Engineer: Which surface does this nanobody cover on the acyl-coenzyme A thioesterase THEM4? Here are the sequences.

Target: MTAEFTVKPAHQGAPGLAHGGVLATALDETLGSLNWLLRTIAVTGRLETDFVRPVPVDTVLHLDARITAVHGRKIYSTATGRIGGPEGPVAVRADALFIEVKVDHFIENGRPAEIQAAMADPDQVKRARAFEVNP

Starting binder: QVQLQESGGGLVQAGGSLRLSCAASGRTKNIGFQAWFRQTPGKEREFVAAIIFVIGILLYADSVKGRLTISRGNAKNTVSLQMNVLKPDDTAVYYCAASMQRKMGEYYYWGQGTQVTVSS

Predicted complex (target, then binder):
């Protein structure tokens, strides 16, 4: 899977440079999206980020992400982020651990009314499950 | 609830281009992401591309690397898929999907689909 994240002025930490926390957010969202494509619901257990080069505002960060291992409920993933084009120098790296969870995890820890309304919609549930080949 | 309507499908020669559009209506303010999937008869739906709105991340499947571009459309609540250098293997029904949760993969609203046919 590949991703693109454009750094905007609102994302800066030091003047003219992306905030490290914003870069970590982009990495977590990209890595987490691998789990959605595998029909797995998971939450971040660990995110380890290396900041190799500064990422200026108005730069496109080119992300390449893959799953490296699956062991029980644990999903290990890695990403590399490049600047100056998709073949440019590495600016960030991340390794992540995701933990598979069930929908009940979000009911217990999220905003219950909004989650419950989405799950109770018969059309929403039927349409969502039509995505899964092996439910 | 959210309703999705695809448009822009059709017949095109190999090497040609199409632009698909997906218009969202209803309770659209809480959409966490919109995505494109495709399906050929007898096969599973395949992820193509997505936009995650909260931070503005564009995602692409490896199978479409460098040929397809997802973007926000000019019309309100519209997402577009620009498809370039089309191949016969790109022939499929293309579905727009949306979810309120940017990380949950089981709860999508789906469009009706639009047929893309690429002739050799």

Analyst: It covers the target's opening strand, a neighbouring helix and residues toward the C-terminus. All structures and binding outcomes here are computed, not measured. Numbering is sequential along each chain, with no antibody scheme, and residues are the binder's unless marked as the target's. Each design is compared with the incumbent, the best so far.

Engineer: In CDR2, I57 rests on target F5, A26 and E29, and L59 on target A3, T30 and S33. CDR3's Y108 grazes target W36. Does binding rise after I57F, L59I and Y108D?

Analyst: No, predicted binding falls sharply. No reliable binding arrangement emerges, so contacts cannot show which mutation is responsible.

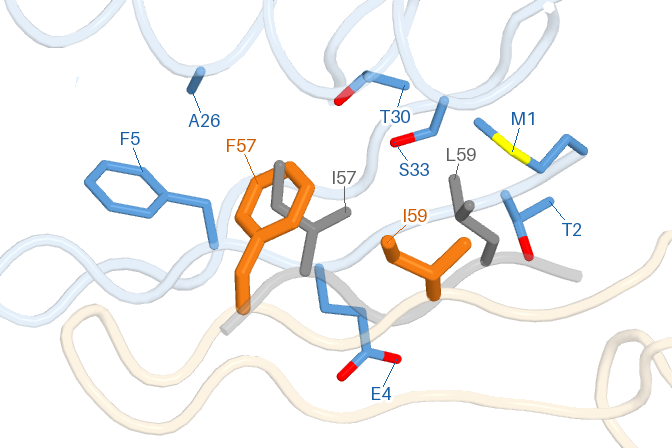
I57F and L59I near target F5, A26, T30 and S33, with old side chains gray, new ones orange and target residues blue. Each close-up shows one of several predicted models, with close polar atoms joined by dashes; the description keeps to bonds found in a majority of the models.

Engineer: In CDR3, R102 and K103 form salt bridges with target E29 and D28. Do R102E, K103D and Y108Q strengthen binding?

Analyst: No, predicted binding gets weaker. None of the new residues holds a contact, and the binder shifts. Placing acids where target acids had positive partners plausibly contributes.

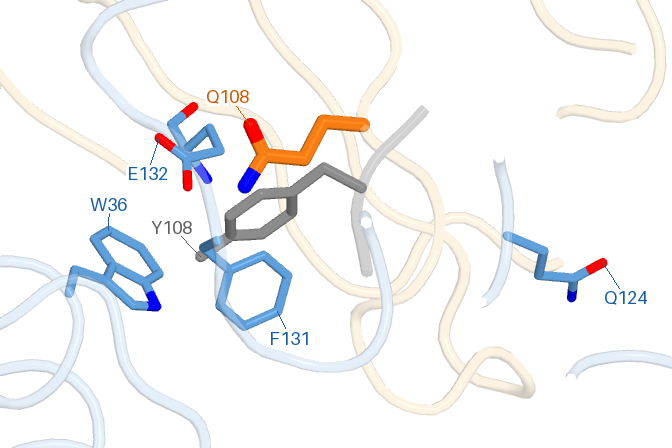
Y108Q with target W36, Q124, F131 and E132.

Engineer: CDR1's G32 has no stable contact, CDR2's I55 lies against target F5, T25 and A26, and CDR3's E106 against target I41. Will G32H, I55L and E106L let the binder engage more strongly?

Analyst: Yes, more strongly in the prediction, and this becomes the incumbent. The binder repositions, with H32 hydrogen-bonding to target E29 and leaning on target W36. L55 additionally reaches target H11 and V22, while L106 gives target I41 a nonpolar partner. Any of these could help.

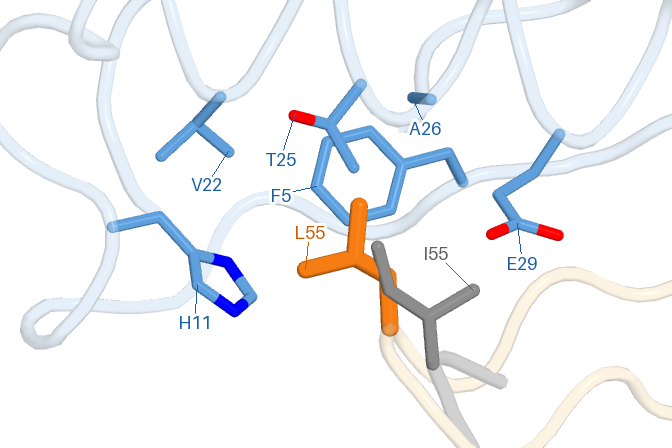
I55L among target F5, H11, V22, T25 and A26.

Engineer: L59 now touches target M1, A3 and T30, while CDR3's Y109 has no regular partner. Does binding rise after L59R and Y109T?

Analyst: No, it is predicted to fall a long way. R59 hydrogen-bonds to the backbone of target S33, and T109 skims target Q124. However, framework contacts with target M1 and T2 are lost, and R45 approaches the like charge of target R127. A long, charged side chain may fit poorly beside the strand.

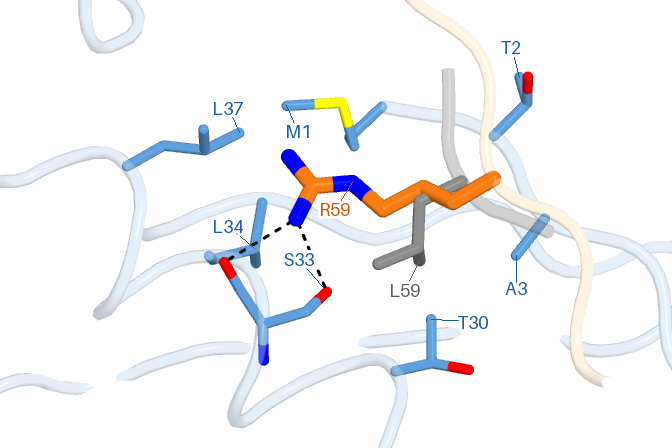
L59R with target M1, A3, T30 and S33.

Engineer: R102, like Y109, has no lasting contact in the incumbent, and L106 meets target I41. Do R102V, L106M and Y109W strengthen binding?

Analyst: No, computed binding stays about the same, so the incumbent stands. V102 meets target G32 and W36, M106 spreads across target R39, T40, I41 and R127, and W109 hardly reaches the target. Added contact brings no clear gain, and the arginine, already without its salt bridge, seems dispensable.

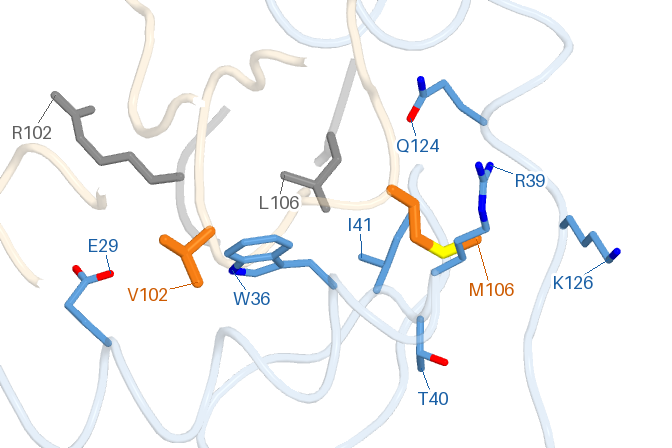
L106M and R102V near target E29, W36, R39 and I41, with the old binder overlaid on the new pose.

Engineer: CDR2's G56 brushes target E4, and L59 sits against target M1, A3 and T30. Will G56H and L59F make the binder engage more strongly?

Analyst: No, less strongly, by prediction. H56 still only brushes target E4. F59 keeps leucine's partners and adds target S33, but I52 loses target E29 as the binder moves. Extra bulk at either position may unsettle CDR2.

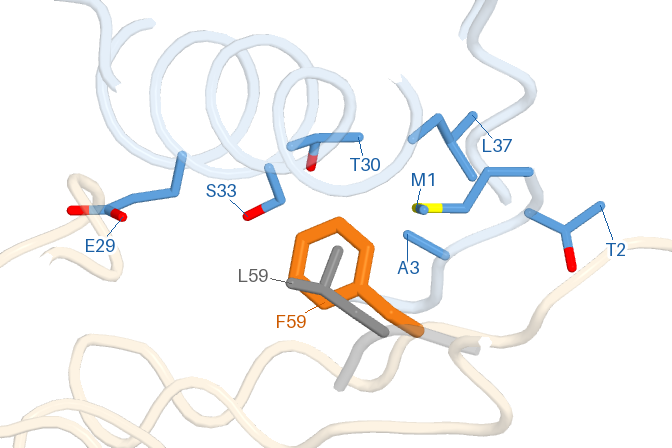
L59F with target M1, A3, T30 and S33.

Engineer: CDR1's F33 contacts target W36 and L37. In CDR3, M104 contacts target F106, and L106 target I41. Does binding rise after F33W, M104W and L106F?

Analyst: No, it stays flat in the model. W33 keeps only target W36, W104 adds target G110 and I115, and F106 adds the target's own F106. Larger rings appear tolerated but bring no net benefit.

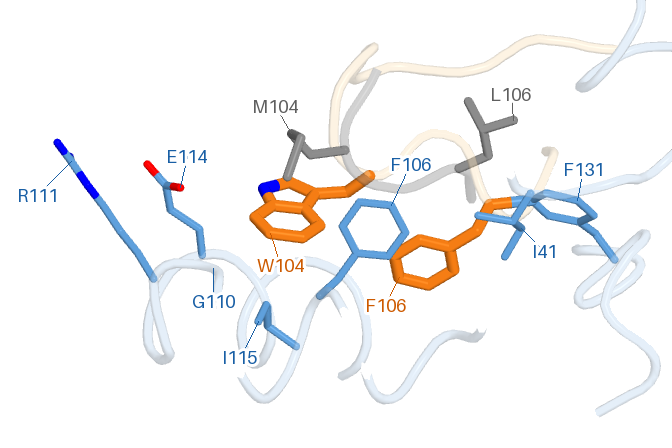
L106F and M104W near target I41, F106, G110 and I115, with the old binder overlaid on the new pose.

Engineer: F33 covers target W36 and L37. In CDR3, S99 has no stable contact and G105 grazes target F131. Do F33A, S99I and G105E strengthen binding?

Analyst: Yes, they strengthen predicted binding, giving a new incumbent. A33 still touches target W36, I99 and I52 join it, and E105 meets target H105. Trading a ring for a methyl group may let aliphatic side chains gather around that tryptophan, though no mutation is isolated.

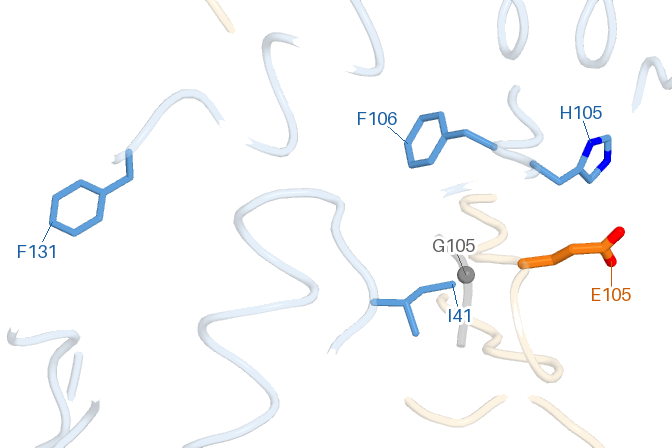
G105E with target I41, H105, F106 and F131.

Engineer: CDR2's L58 pairs backbone to backbone with target E4, and I99 leans on target W36. Will L58Q and I99T let the binder engage more strongly?

Analyst: No, the prediction is for weaker engagement. Q58 keeps the backbone bond, but T99 and L106 both lose target W36. Threonine, smaller and more polar, probably covers the ring less well.

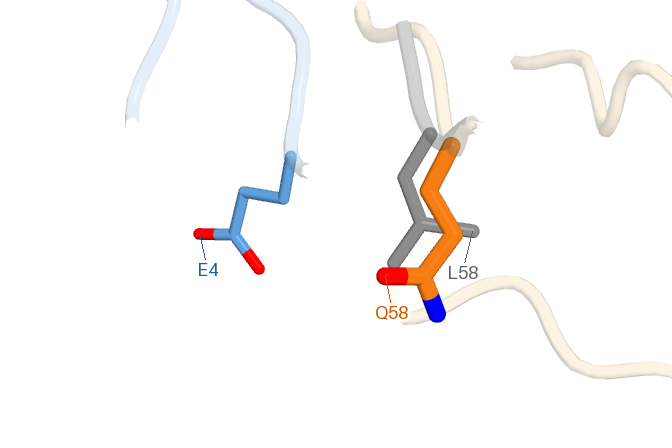
L58Q beside target E4.

Engineer: CDR1's Q34 has no steady partner, CDR2's V54 touches target E29, and M104 now touches target V101. Does binding rise after Q34M, V54S and M104L?

Analyst: No, predicted binding is level, and nothing carries forward. M34 finds no partner, S54 hydrogen-bonds to target E29, and L104 keeps target V101. The new bond may be offset by F47 losing target M1 and L55 losing target V22.

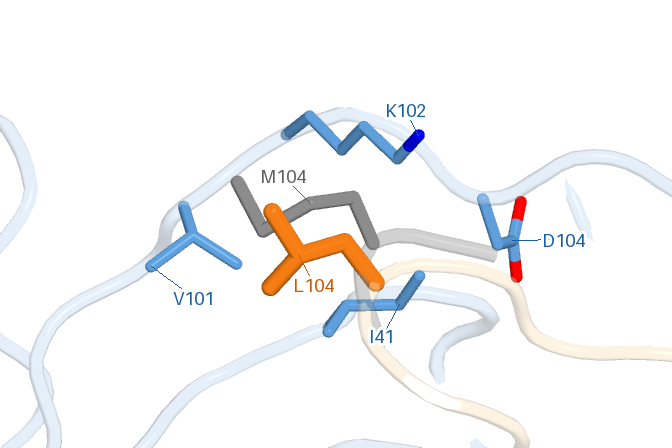
M104L with target I41, V101, K102 and D104.

Engineer: CDR3's Q101 only skims target I41, and M104 rests on target V101. Does pairing Q101I with M104L strengthen binding?

Analyst: Yes, modelled binding strengthens, and this is now the incumbent. I101 joins the group around target W36, while L104 keeps methionine's partner. Since M104L also appeared in a design that stayed level, added nonpolar cover from I101 is the likelier cause.

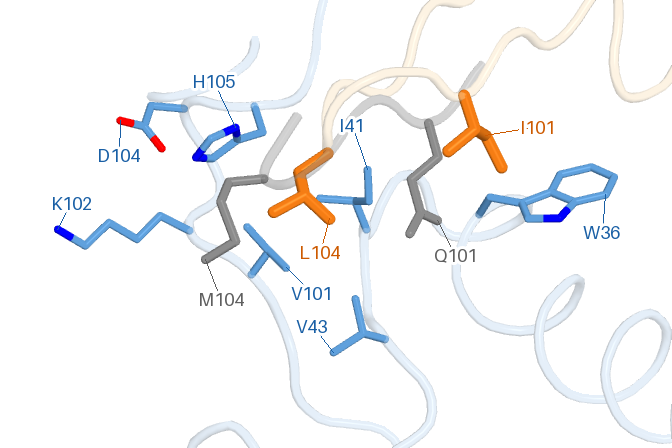
M104L and Q101I with target W36, I41 and V101.

Engineer: I99 contacts target W36. Y108 now hydrogen-bonds to that residue's backbone, lies against target R39 and F106, and pairs with the backbone of target I107. Will I99Y and Y108N give stronger engagement?

Analyst: No, it is expected to be weaker. Neither new residue keeps a contact, and L106 loses target R39. Tyrosine may be too large at 99, and asparagine too short to span the partners of 108.

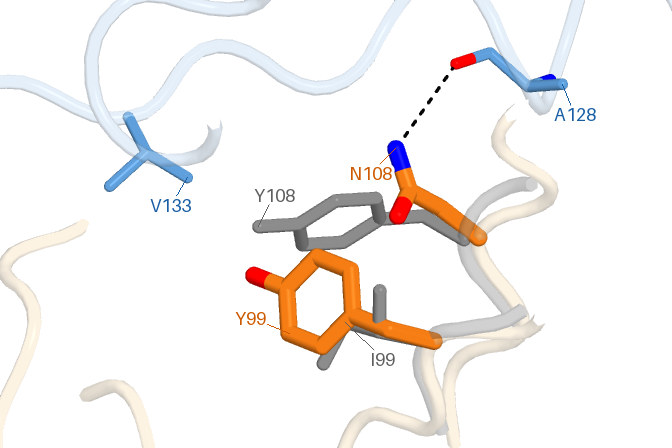
Y108N and I99Y with target A128 and V133, with the old binder overlaid on the new pose.

Engineer: A33 touches target W36, CDR2's I52 touches target E29 and W36, and K103 now has no partner. Does binding rise after A33P, I52V and K103R?

Analyst: No, computed binding drops steeply. P33 loses target W36, V52 keeps only that residue, and R103 finds nothing. H32 also loses both its partners. Proline may distort CDR1, and the shorter valine may add to the damage.

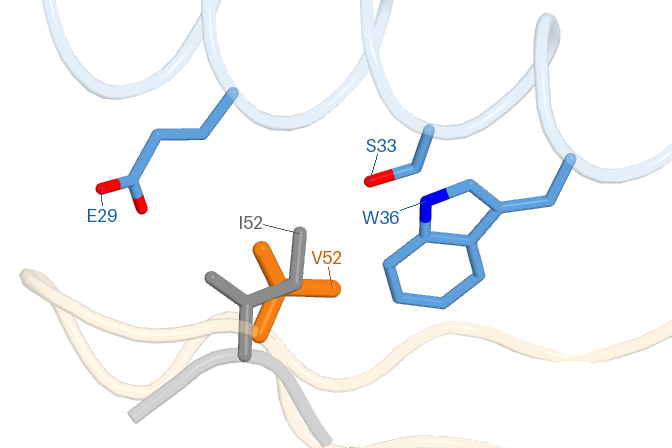
I52V with target E29, S33 and W36.

Engineer: I57 lies on target F5, A26 and E29, and L106 on target W36, R39, I41 and F106. Y108 bridges target W36 and I107. Do I57L, L106Y and Y108F strengthen binding?

Analyst: No, predicted binding weakens. L57 keeps the same partners, but Y106 retains only target I41. F108 keeps the backbone pairing but, lacking a hydroxyl, loses the hydrogen bond to target W36. H32, L59 and I101 also leave that tryptophan, suggesting that the whole cluster loosens.

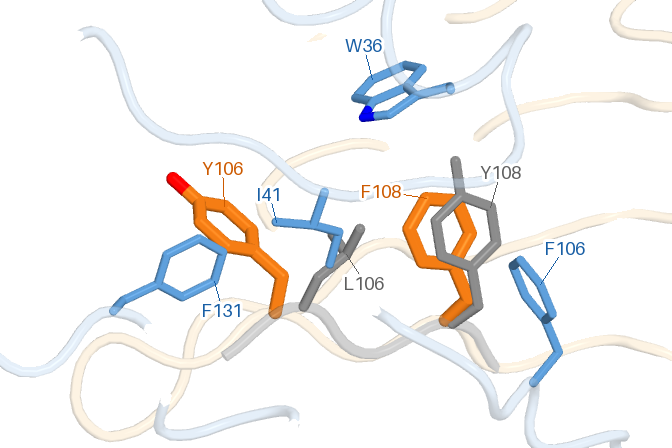
Y108F and L106Y near target W36, I41 and F106, with the old binder overlaid on the new pose.

Engineer: I57 and Y108 have those same contacts, and E105 now just grazes target I41. Will I57Y, E105Q and Y108L let the binder engage more strongly?

Analyst: No, far less strongly in the prediction. Y57 adds a hydrogen bond to the backbone of target A26, but L55 loses target V22 and A26. Q105 makes only glancing contact, and L108 keeps just the backbone pairing. Crowding at 57 and the missing ring at 108 could both matter.

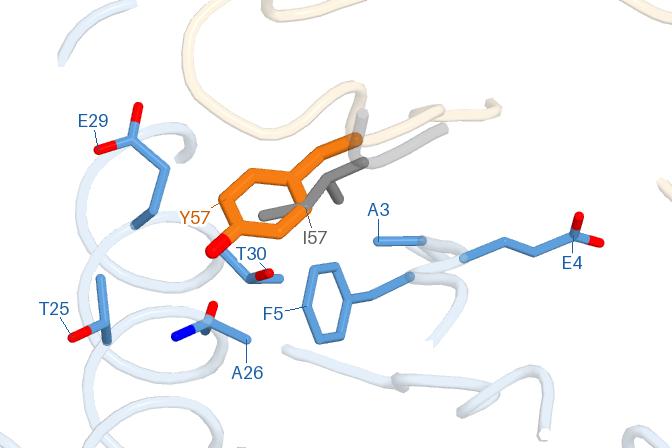
I57Y among target F5, T25, A26, E29 and T30.

Engineer: I57 touches target F5, A26 and E29, L104 touches target V101, and Y108 bridges target W36 and I107. Does binding rise after I57D, L104Y and Y108V?

Analyst: No, modelled binding falls heavily. D57 hydrogen-bonds to target T30 but loses target F5 and E29. Y104 leaves target V101, and V108 keeps target F106 and I107 but loses target W36 and R39. Charge in the largely nonpolar spot at 57 is a plausible cost, alongside the lost contacts.

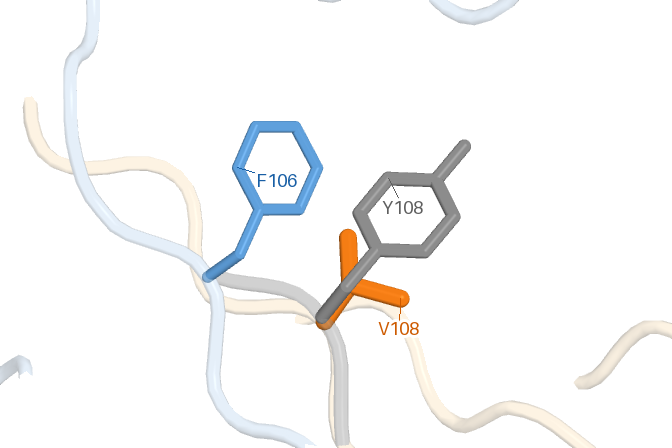
Y108V beside target F106, with the old binder overlaid on the new pose.

Engineer: Which design is best overall?

Analyst: The one carrying G32H, F33A, I55L, S99I, Q101I, M104L, G105E and E106L. It is predicted to bind far better than the start, with a confidently modelled interface.

Its sequence: QVQLQESGGGLVQAGGSLRLSCAASGRTKNIHAQAWFRQTPGKEREFVAAIIFVLGILLYADSVKGRLTISRGNAKNTVSLQMNVLKPDDTAVYYCAAIMIRKLELYYYWGQGTQVTVSS

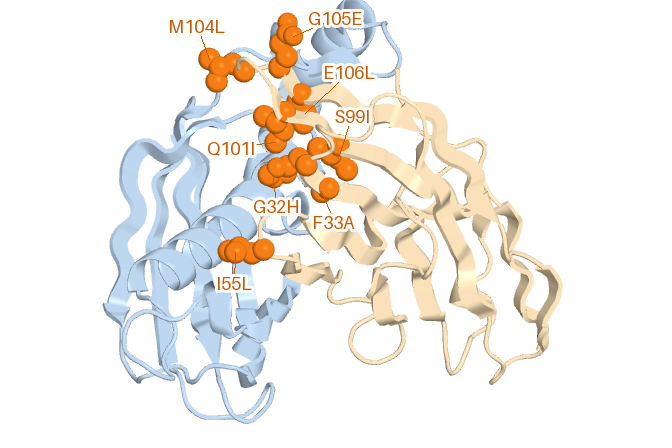
The final complex, target pale blue and binder pale orange, with side chains that differ from the start as orange spheres.

Engineer: What does this target want from a binder?

Analyst: The predictions favor surrounding target W36 with nonpolar side chains: a small A33 and aliphatic I52, L59, I99, I101 and L106. H32 joins them while hydrogen-bonding to target E29. They also favor L55 and I57 against target F5 and A26, with the backbones of L58 and Y60 paired to the target's opening strand. Tyrosine suits 108, where its ring, hydroxyl and backbone all appear to find partners.

They disfavor charge or aromatic bulk at 57 and 59, threonine or tyrosine at 99, proline at 33 and replacing Y108. Those mutations all came with others, so individual blame is uncertain. Extra contacts or hydrogen bonds seem to offer little when existing packing is lost.